# Side-chain chemistry of a minibinder against a bacterial DUF4160 protein

The site on this bacterial DUF4160 domain-containing protein poses a mixed chemical problem: nonpolar side chains from a strand and the neighboring helices lie among acidic and basic groups. A binder has to cover the oily surface while accommodating the charges around it.

Target sequence: MPTILRIGRYQFKFFSNERGEPPHIHVKAGDQEAKFWLSPPGVASNYGFKSHELKEIRQIIQAYQADFLEAWDEYFG

Starting sequence of the 94-residue binder: EEDEEELLEFFEIFLAALNGEGIEDLTVEFIKKAYELVRKTKNDEIVEKFIAIFHKLVKKFKKDKNYKDLVKVLDKYARKLIRLVIRRRIRRNR

In silico complex, binder last:
């Protein structure tokens, strides 16, 4: 389960997950972790990130949504 | 290595611009040159530093109409670098 991209302190990762879920990505920073849906972008679960951090992550995912979706399809397809 | 030293010199100019110094140095040609050097390095951490600084500069200047061409060019190359890193890492873990 590798980090596919870091932007600042945020590490974006795919888990080895069962198929059947909509496209999503995990984000880690220190002890914080969250799961975000990719289409449309939005938090699915959050452990430790504050509201402004979730907003930053969502904005990153919105900005690069197409690239994350292509990565999801390449990793799980 | 010498290429990494050159890349750090480019990075310092982008960092200075983020802090409001030397924004006029960020021509289209300068940014393209930085991108061409960055995409050749095998050090993904350096690539990710440029992704982060380009993203921050886009965010800083996104609403300033005087810098719309700068924003467009930085955003374009940030996306290209993101695809590069993602593809490298996915290929490594197939």
């Amino acid at each position: 389960m590798p980090t596919i991209l870091r932007i600042g302190r945020y590490q974006f990762k795919f888990f080895s997950n069962e198929r059947g879920e909509p496209p999503h990505i995990h984000v880690k920073a220190g002890d914080q972790e969250a799961k975000f849906w990719l289409s449309p972008p939005g938090v699915a679960s959050n452990y430790g990130f504050k509201s402004h951090e979730l907003k930053e992550i969502r904005q990153i995912i919105q900005a690069y949504q197409a690239d994350f979706l292509e990565a999801w399809d390449e990793y799980f397809g | 290595e010498e290429d990494e030293e050159e890349l750090l010199e480019f990075f310092e100019i982008f960092l200075a611009a983020l802090n409001g110094e030397g924004i006029e140095d960020l021509t289209v040609e300068f940014i393209k040159k930085a991108y061409e050097l960055v995409r050749k390095t095998k050090n993904d951490e350096i690539v990710e530093k440029f992704i982060a600084i380009f993203h921050k500069l886009v965010k800083k200047f996104k609403k300033d109409k005087n810098y719309k061409d700068l924003v467009k060019v930085l955003d374009k190359y940030a996306r290209k670098l993101i695809r590069l890193v993602i593809r490298r890492r996915i290929r490594r873990n197939r």

All structures and binding outcomes here are computed predictions, with no measured affinities behind them. Each candidate is made from and compared with the parent sequence, the best design up to that point. Mutated positions always belong to the binder, which meets the target through its third and fourth helices.

## E to W at position 48, I to Y at position 86

E48, in the third helix, forms a salt bridge with target R6 and a hydrogen bond to its backbone; I86, in the fourth, rests on target A71. Making both aromatic is predicted to be very harmful. No reliable binding arrangement emerges, and either the lost charge or the added bulk could be responsible.

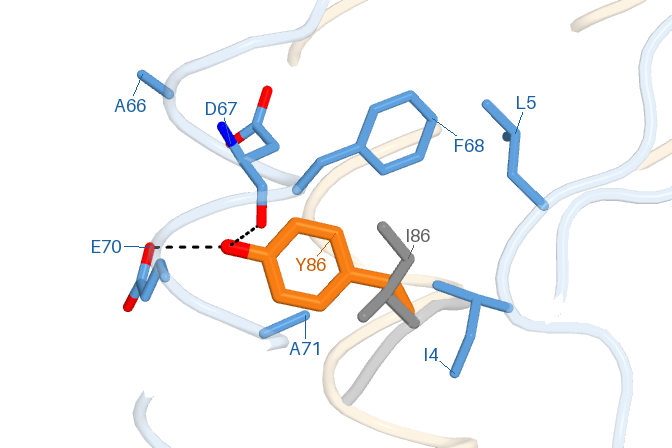
I to Y at position 86 near target I4, L5, F68 and A71, with the old side chain gray, the new one orange and target residues blue. The close-ups each come from a single predicted structure, whose polar contacts are dashed; a bond that most other predictions lack is treated as absent in the text.

## I to W at position 82

I82, in the fourth helix, lies against target L5 and Y64. Tryptophan here is predicted to weaken binding greatly. The model cannot place the binder with confidence, plausibly because the indole ring is too large for this space.

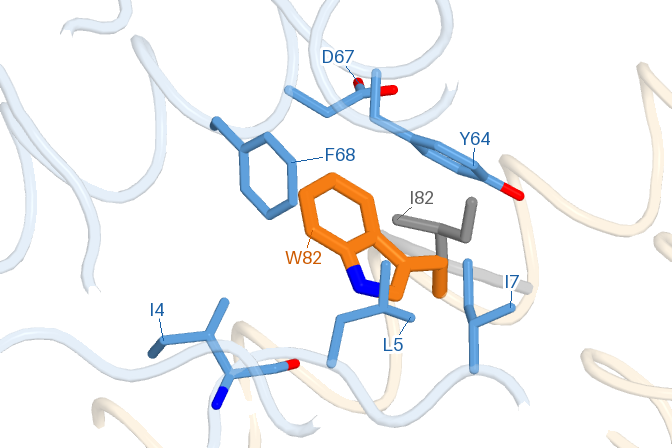
I to W at position 82, with target L5, I7 and Y64.

## E to D at position 48, R to Y at position 79, I to L at position 86

E48 holds target R6, I86 touches A71, and R79 contacts the A63 backbone, Y64 and the charge of D67. This candidate scores far below the parent sequence and has no dependable docked structure. Aspartate keeps the charge with less reach, while tyrosine gives up a salt bridge, but the effects cannot be separated.

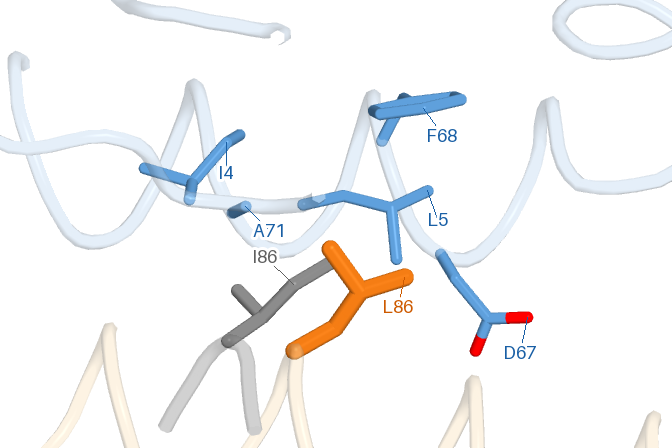
I to L at position 86, with target I4, L5, F68 and A71.

## I to V at position 82

Valine trims a carbon from the isoleucine that meets target L5 and Y64. The mutation is predicted to stabilize the complex and is carried forward.

V82 keeps both partners while its surroundings shift. Binder I86 moves from target A71 to D67 and F68, and binder K59 pairs with E56, although the R79 salt bridge and the V85 contact with target L5 lapse. Taken with the tryptophan result, this suggests a tight spot where a smaller side chain lets the helix settle.

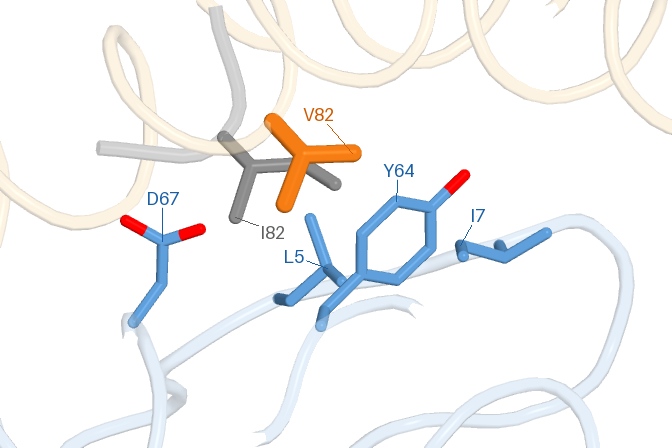
I to V at position 82, with target L5, I7, Y64 and D67.

## E to M at position 48

Methionine replaces the glutamate that engages both the side chain and backbone of target R6. The change is predicted to destabilize the complex severely, leaving no trustworthy binding mode. Methionine has similar length but no carboxylate, so the polar grip on R6 probably matters. Its loss or distortion could also have contributed to the tryptophan and aspartate results.

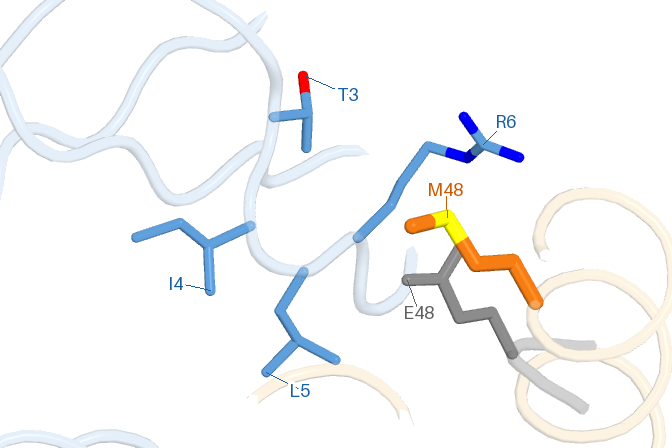
E to M at position 48, with target T3, I4, L5 and R6.

## A to Q at position 52, R to I at position 89, R to Y at position 94

A52 only grazes target I7 and G8. R89 lies on target I4 and makes a backbone hydrogen bond with Y75, while the terminal R94 pairs with E74. Together the mutations are predicted to be strongly harmful. With the binder's placement uncertain, contacts cannot explain why.

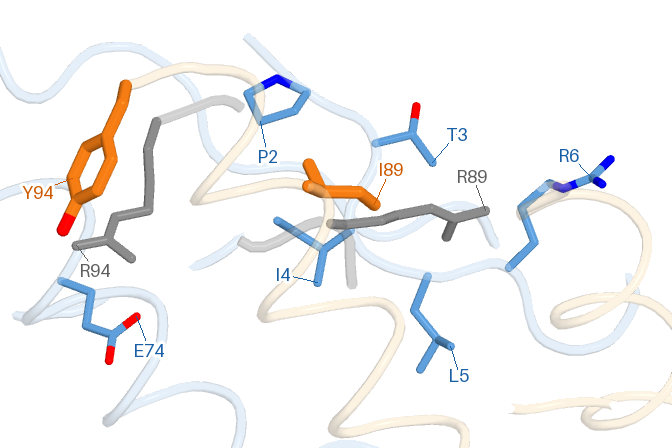
R to I at position 89 and R to Y at position 94, with target P2, I4 and E74.

## H to F at position 55, K to V at position 59, R to Q at position 89

In the parent sequence, H55 touches target I60, K59 forms a salt bridge with E56, and R89 contacts I4 and Y75. The combination is predicted to strengthen binding, and all three mutations are kept.

F55 spreads across target Q59, I60 and Y64, V59 has no persistent partner, and Q89 stays on I4. Binder V85 also regains target L5. A nonpolar ring plausibly suits this helical face better than histidine, though no mutation is tested alone.

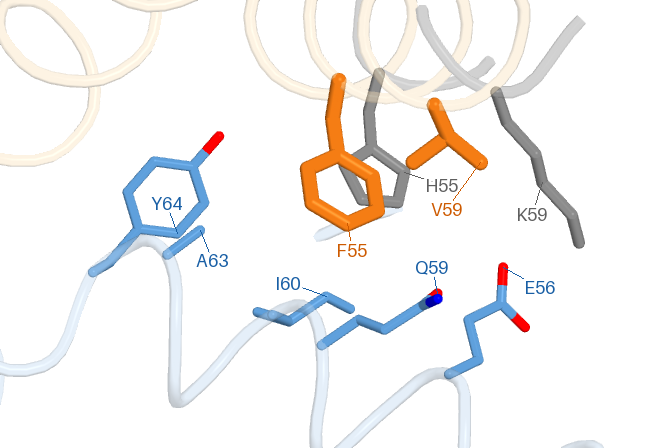
H to F at position 55 and K to V at position 59, with target E56, Q59, I60 and Y64.

## D to H at position 75, A to S at position 78

Both sit in the fourth helix, where D75 has no lasting target contact and A78 just brushes target Y64. The candidate scores above the parent sequence and replaces it.

H75 now rests on target A63, S78 hydrogen-bonds to Y64, and binder R79 recovers its salt bridge with D67. Serine can offer a hydroxyl with little added bulk, and removing aspartate may ease repulsion from the acidic target helix. Either could account for the gain.

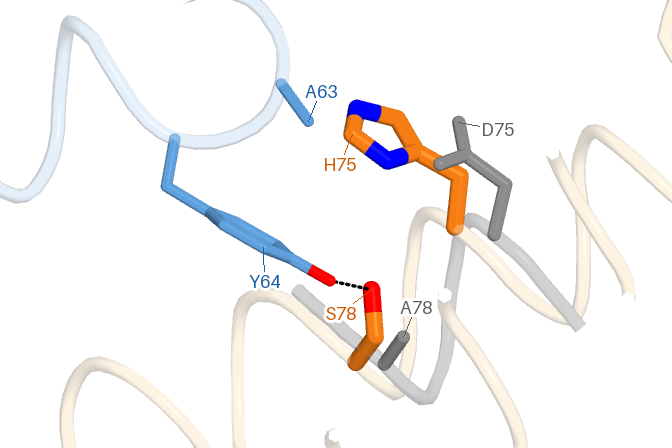
A to S at position 78 and D to H at position 75, with target A63 and Y64.

## R to I at position 83, I to D at position 86

R83 pairs with target D67, and I86 now sits against I4 and F68. Binding is predicted to weaken sharply, and no credible complex is obtained. Losing a salt bridge and pushing a carboxylate into a nonpolar patch are both plausible causes.

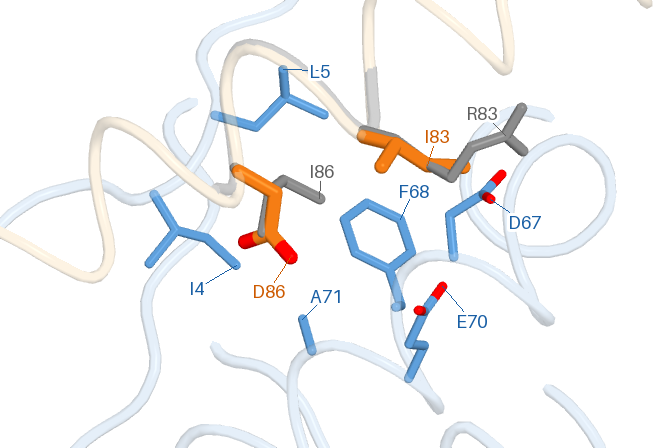
I to D at position 86 and R to I at position 83, laid onto the earlier design's pose, with target I4, D67, F68 and E70.

## L to A at position 15, K to M at position 49, I to L at position 90

Of these, only I90 steadily touches the target, at A71 and E74. The set is predicted to be harmless but brings no gain, so the parent sequence stays. L90 keeps those partners and adds target Y75, while A15 and M49 remain unengaged. Either isomer appears to cover this patch adequately.

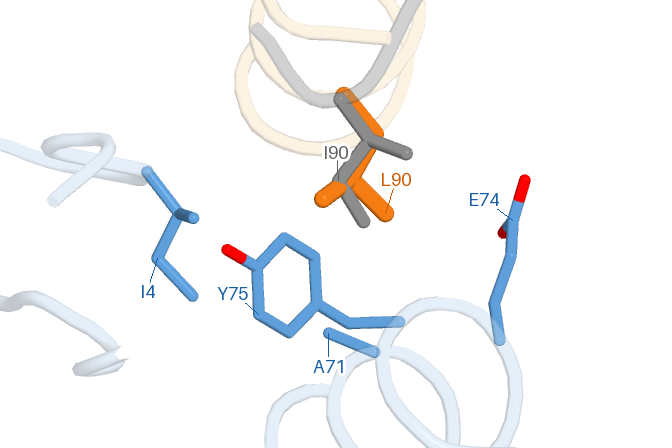
I to L at position 90, with target A71, E74 and Y75.

## A to E at position 52, R to E at position 83, V to Y at position 85

A52 skims target I7 and G8, R83 pairs with D67, and V85 touches L5. This candidate is predicted to destabilize the complex.

E52 reaches target I7 and Y85 covers I4 and L5, but E83 sits close to the like charge of E70. Binder E48 also loses its hydrogen bond to the R6 backbone. These polar penalties may outweigh the extra packing.

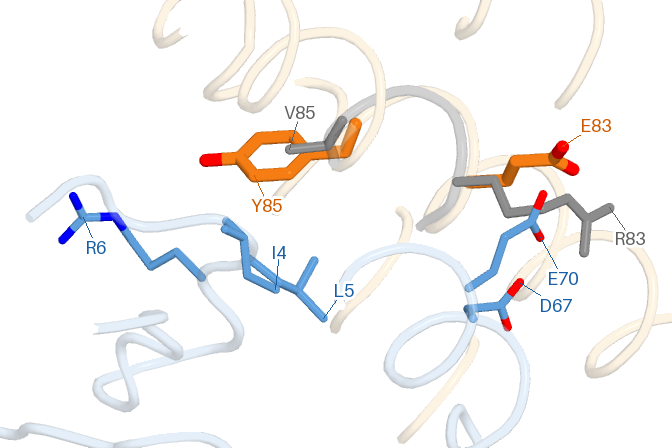
V to Y at position 85 and R to E at position 83, with target I4, L5, D67 and E70.

## N to A at position 93

N93, at the end of the fourth helix, leans on target P2. Alanine scores level with the parent sequence and is not adopted. It still touches P2, so the amide seems dispensable. The salt bridge from binder E48 to target R6 also drops out, hinting that its backbone hydrogen bond may be the more important link.

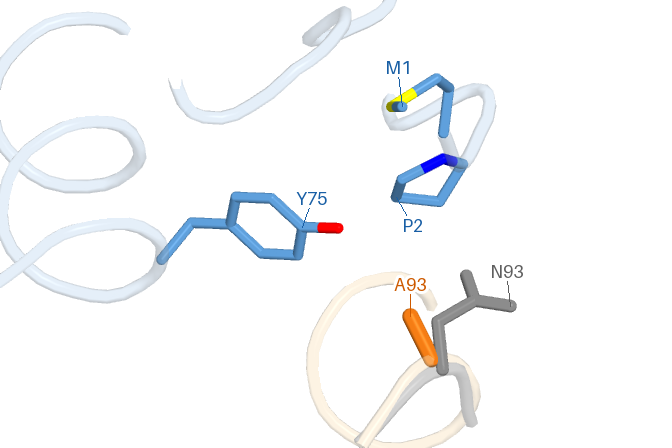
N to A at position 93, with target M1, P2 and Y75.

## K to R at position 33

K33, in the second helix, has no steady target partner. The mutation is predicted to be neutral and is left behind. Arginine likewise stays clear of the interface and preserves the charge.

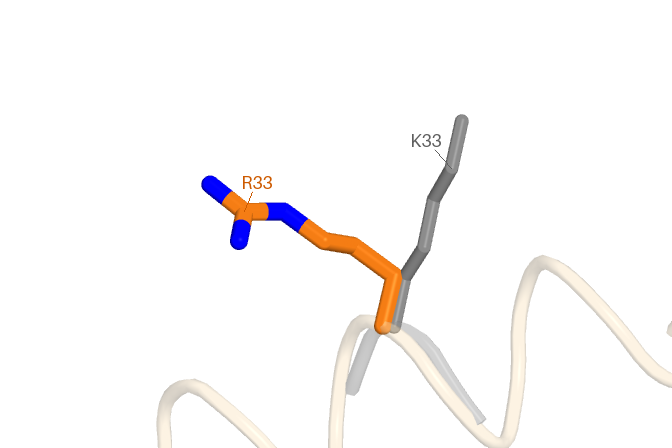
K to R at position 33, with no target residue near enough to draw.

## N to S at position 43

N43 lies in a loop, out of regular contact with the target. Predicted binding is essentially unchanged, and the parent sequence stands. Serine finds no partner either, which probably explains the indifference.

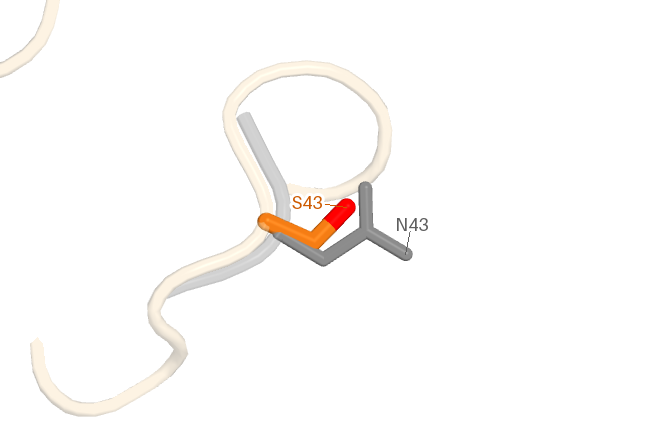
N to S at position 43, with no target residue within drawing range.

## R to Y at position 87

R87 forms a salt bridge with target E70. Tyrosine is predicted to be harmless, without earning a place in the parent sequence. Y87 makes no sustained contact, while binder R94 gains packing on target E74. The lost ion pair may be worth little, as is common for those exposed to water.

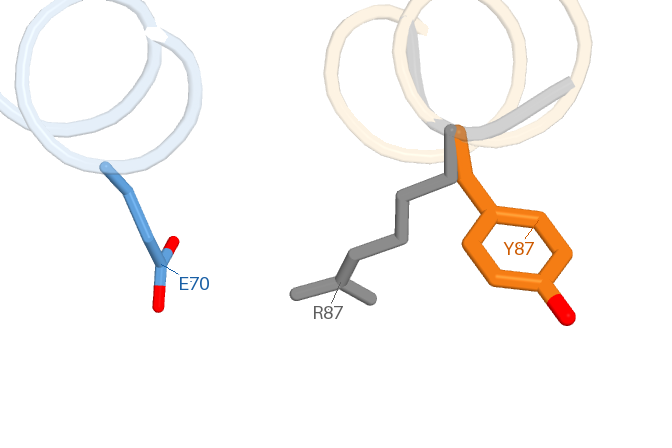
R to Y at position 87, with target E70.

## F to L at position 55, I to M at position 86

F55 covers target Q59, I60, A63 and Y64, and I86 contacts I4 and F68. The pair scores about even with the parent sequence, which is retained.

L55 keeps only target I60 and Y64, whereas the flexible M86 extends to L5, D67 and A71 as well as the old partners. Both changes may be tolerated, or a loss at one position may offset a gain at the other.

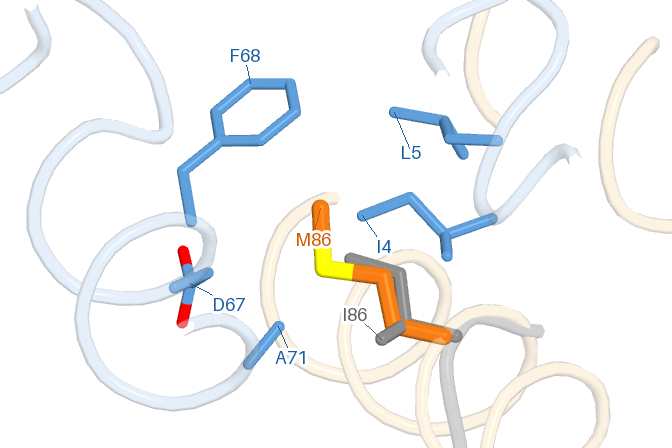
I to M at position 86, with target I4, L5, D67, F68 and A71.

## I to R at position 51, K to P at position 62, R to K at position 94

I51 lies on target I7, K62 scarcely reaches Q59, and R94 pairs with E74. These mutations are predicted to weaken binding substantially.

R51 keeps target I7 and hydrogen-bonds to Y64, but P62 and K94 have no steady partners, and binder E48 loses its whole hold on R6. A charge on nonpolar surface or a proline in the third helix could have dislodged it.

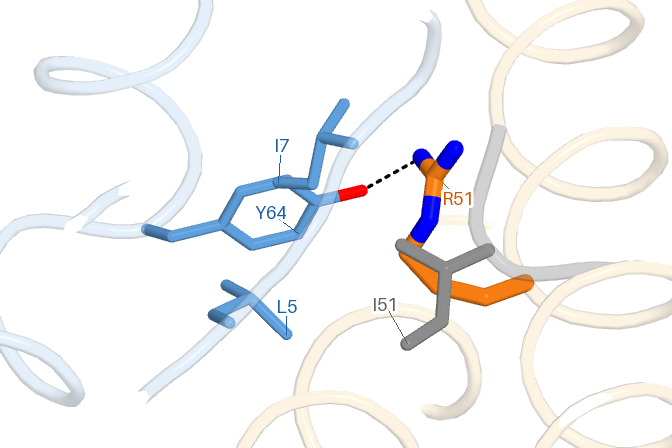
I to R at position 51, with target L5, I7 and Y64.

## The resulting design

The best design is the parent sequence reached with H75 and S78, which also carries F55, V59, V82 and Q89. It scores far above the starting design, with a confidently predicted interface.

Final sequence: EEDEEELLEFFEIFLAALNGEGIEDLTVEFIKKAYELVRKTKNDEIVEKFIAIFFKLVVKFKKDKNYKDLVKVLHKYSRKLVRLVIRRQIRRNR

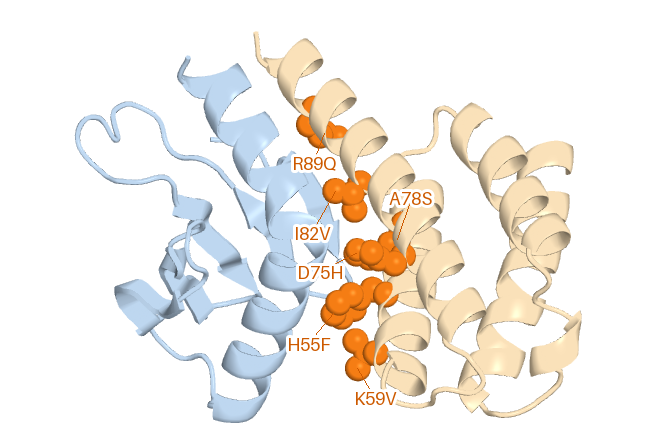
The whole final complex, with the target pale blue, the binder pale orange and side chains that differ from the start as orange spheres.

## What the target wants from a binder

The predictions favor a closely fitted nonpolar center: a small branched residue at binder position 82 against target L5 and Y64, isoleucine at 51 on I7, and phenylalanine or leucine at 55 on I60 and Y64. Aliphatic side chains at 85, 86 and 90 extend this cover over target L5, I4, F68 and A71.

Among polar contacts, glutamate at binder position 48, facing target R6, has the clearest support. Serine at 78 and histidine at 75 are favored as a pair beside target Y64 and A63, and arginines at 79 and 83 complement D67. Binder positions 33, 43, 87 and 93 tolerate the substitutions tried.

The predictions argue most directly against great bulk at 82 and against removing the carboxylate at 48. On evidence from combined mutations only, they also disfavor charges at 51 or 86, an acid at 83 and proline in the third helix.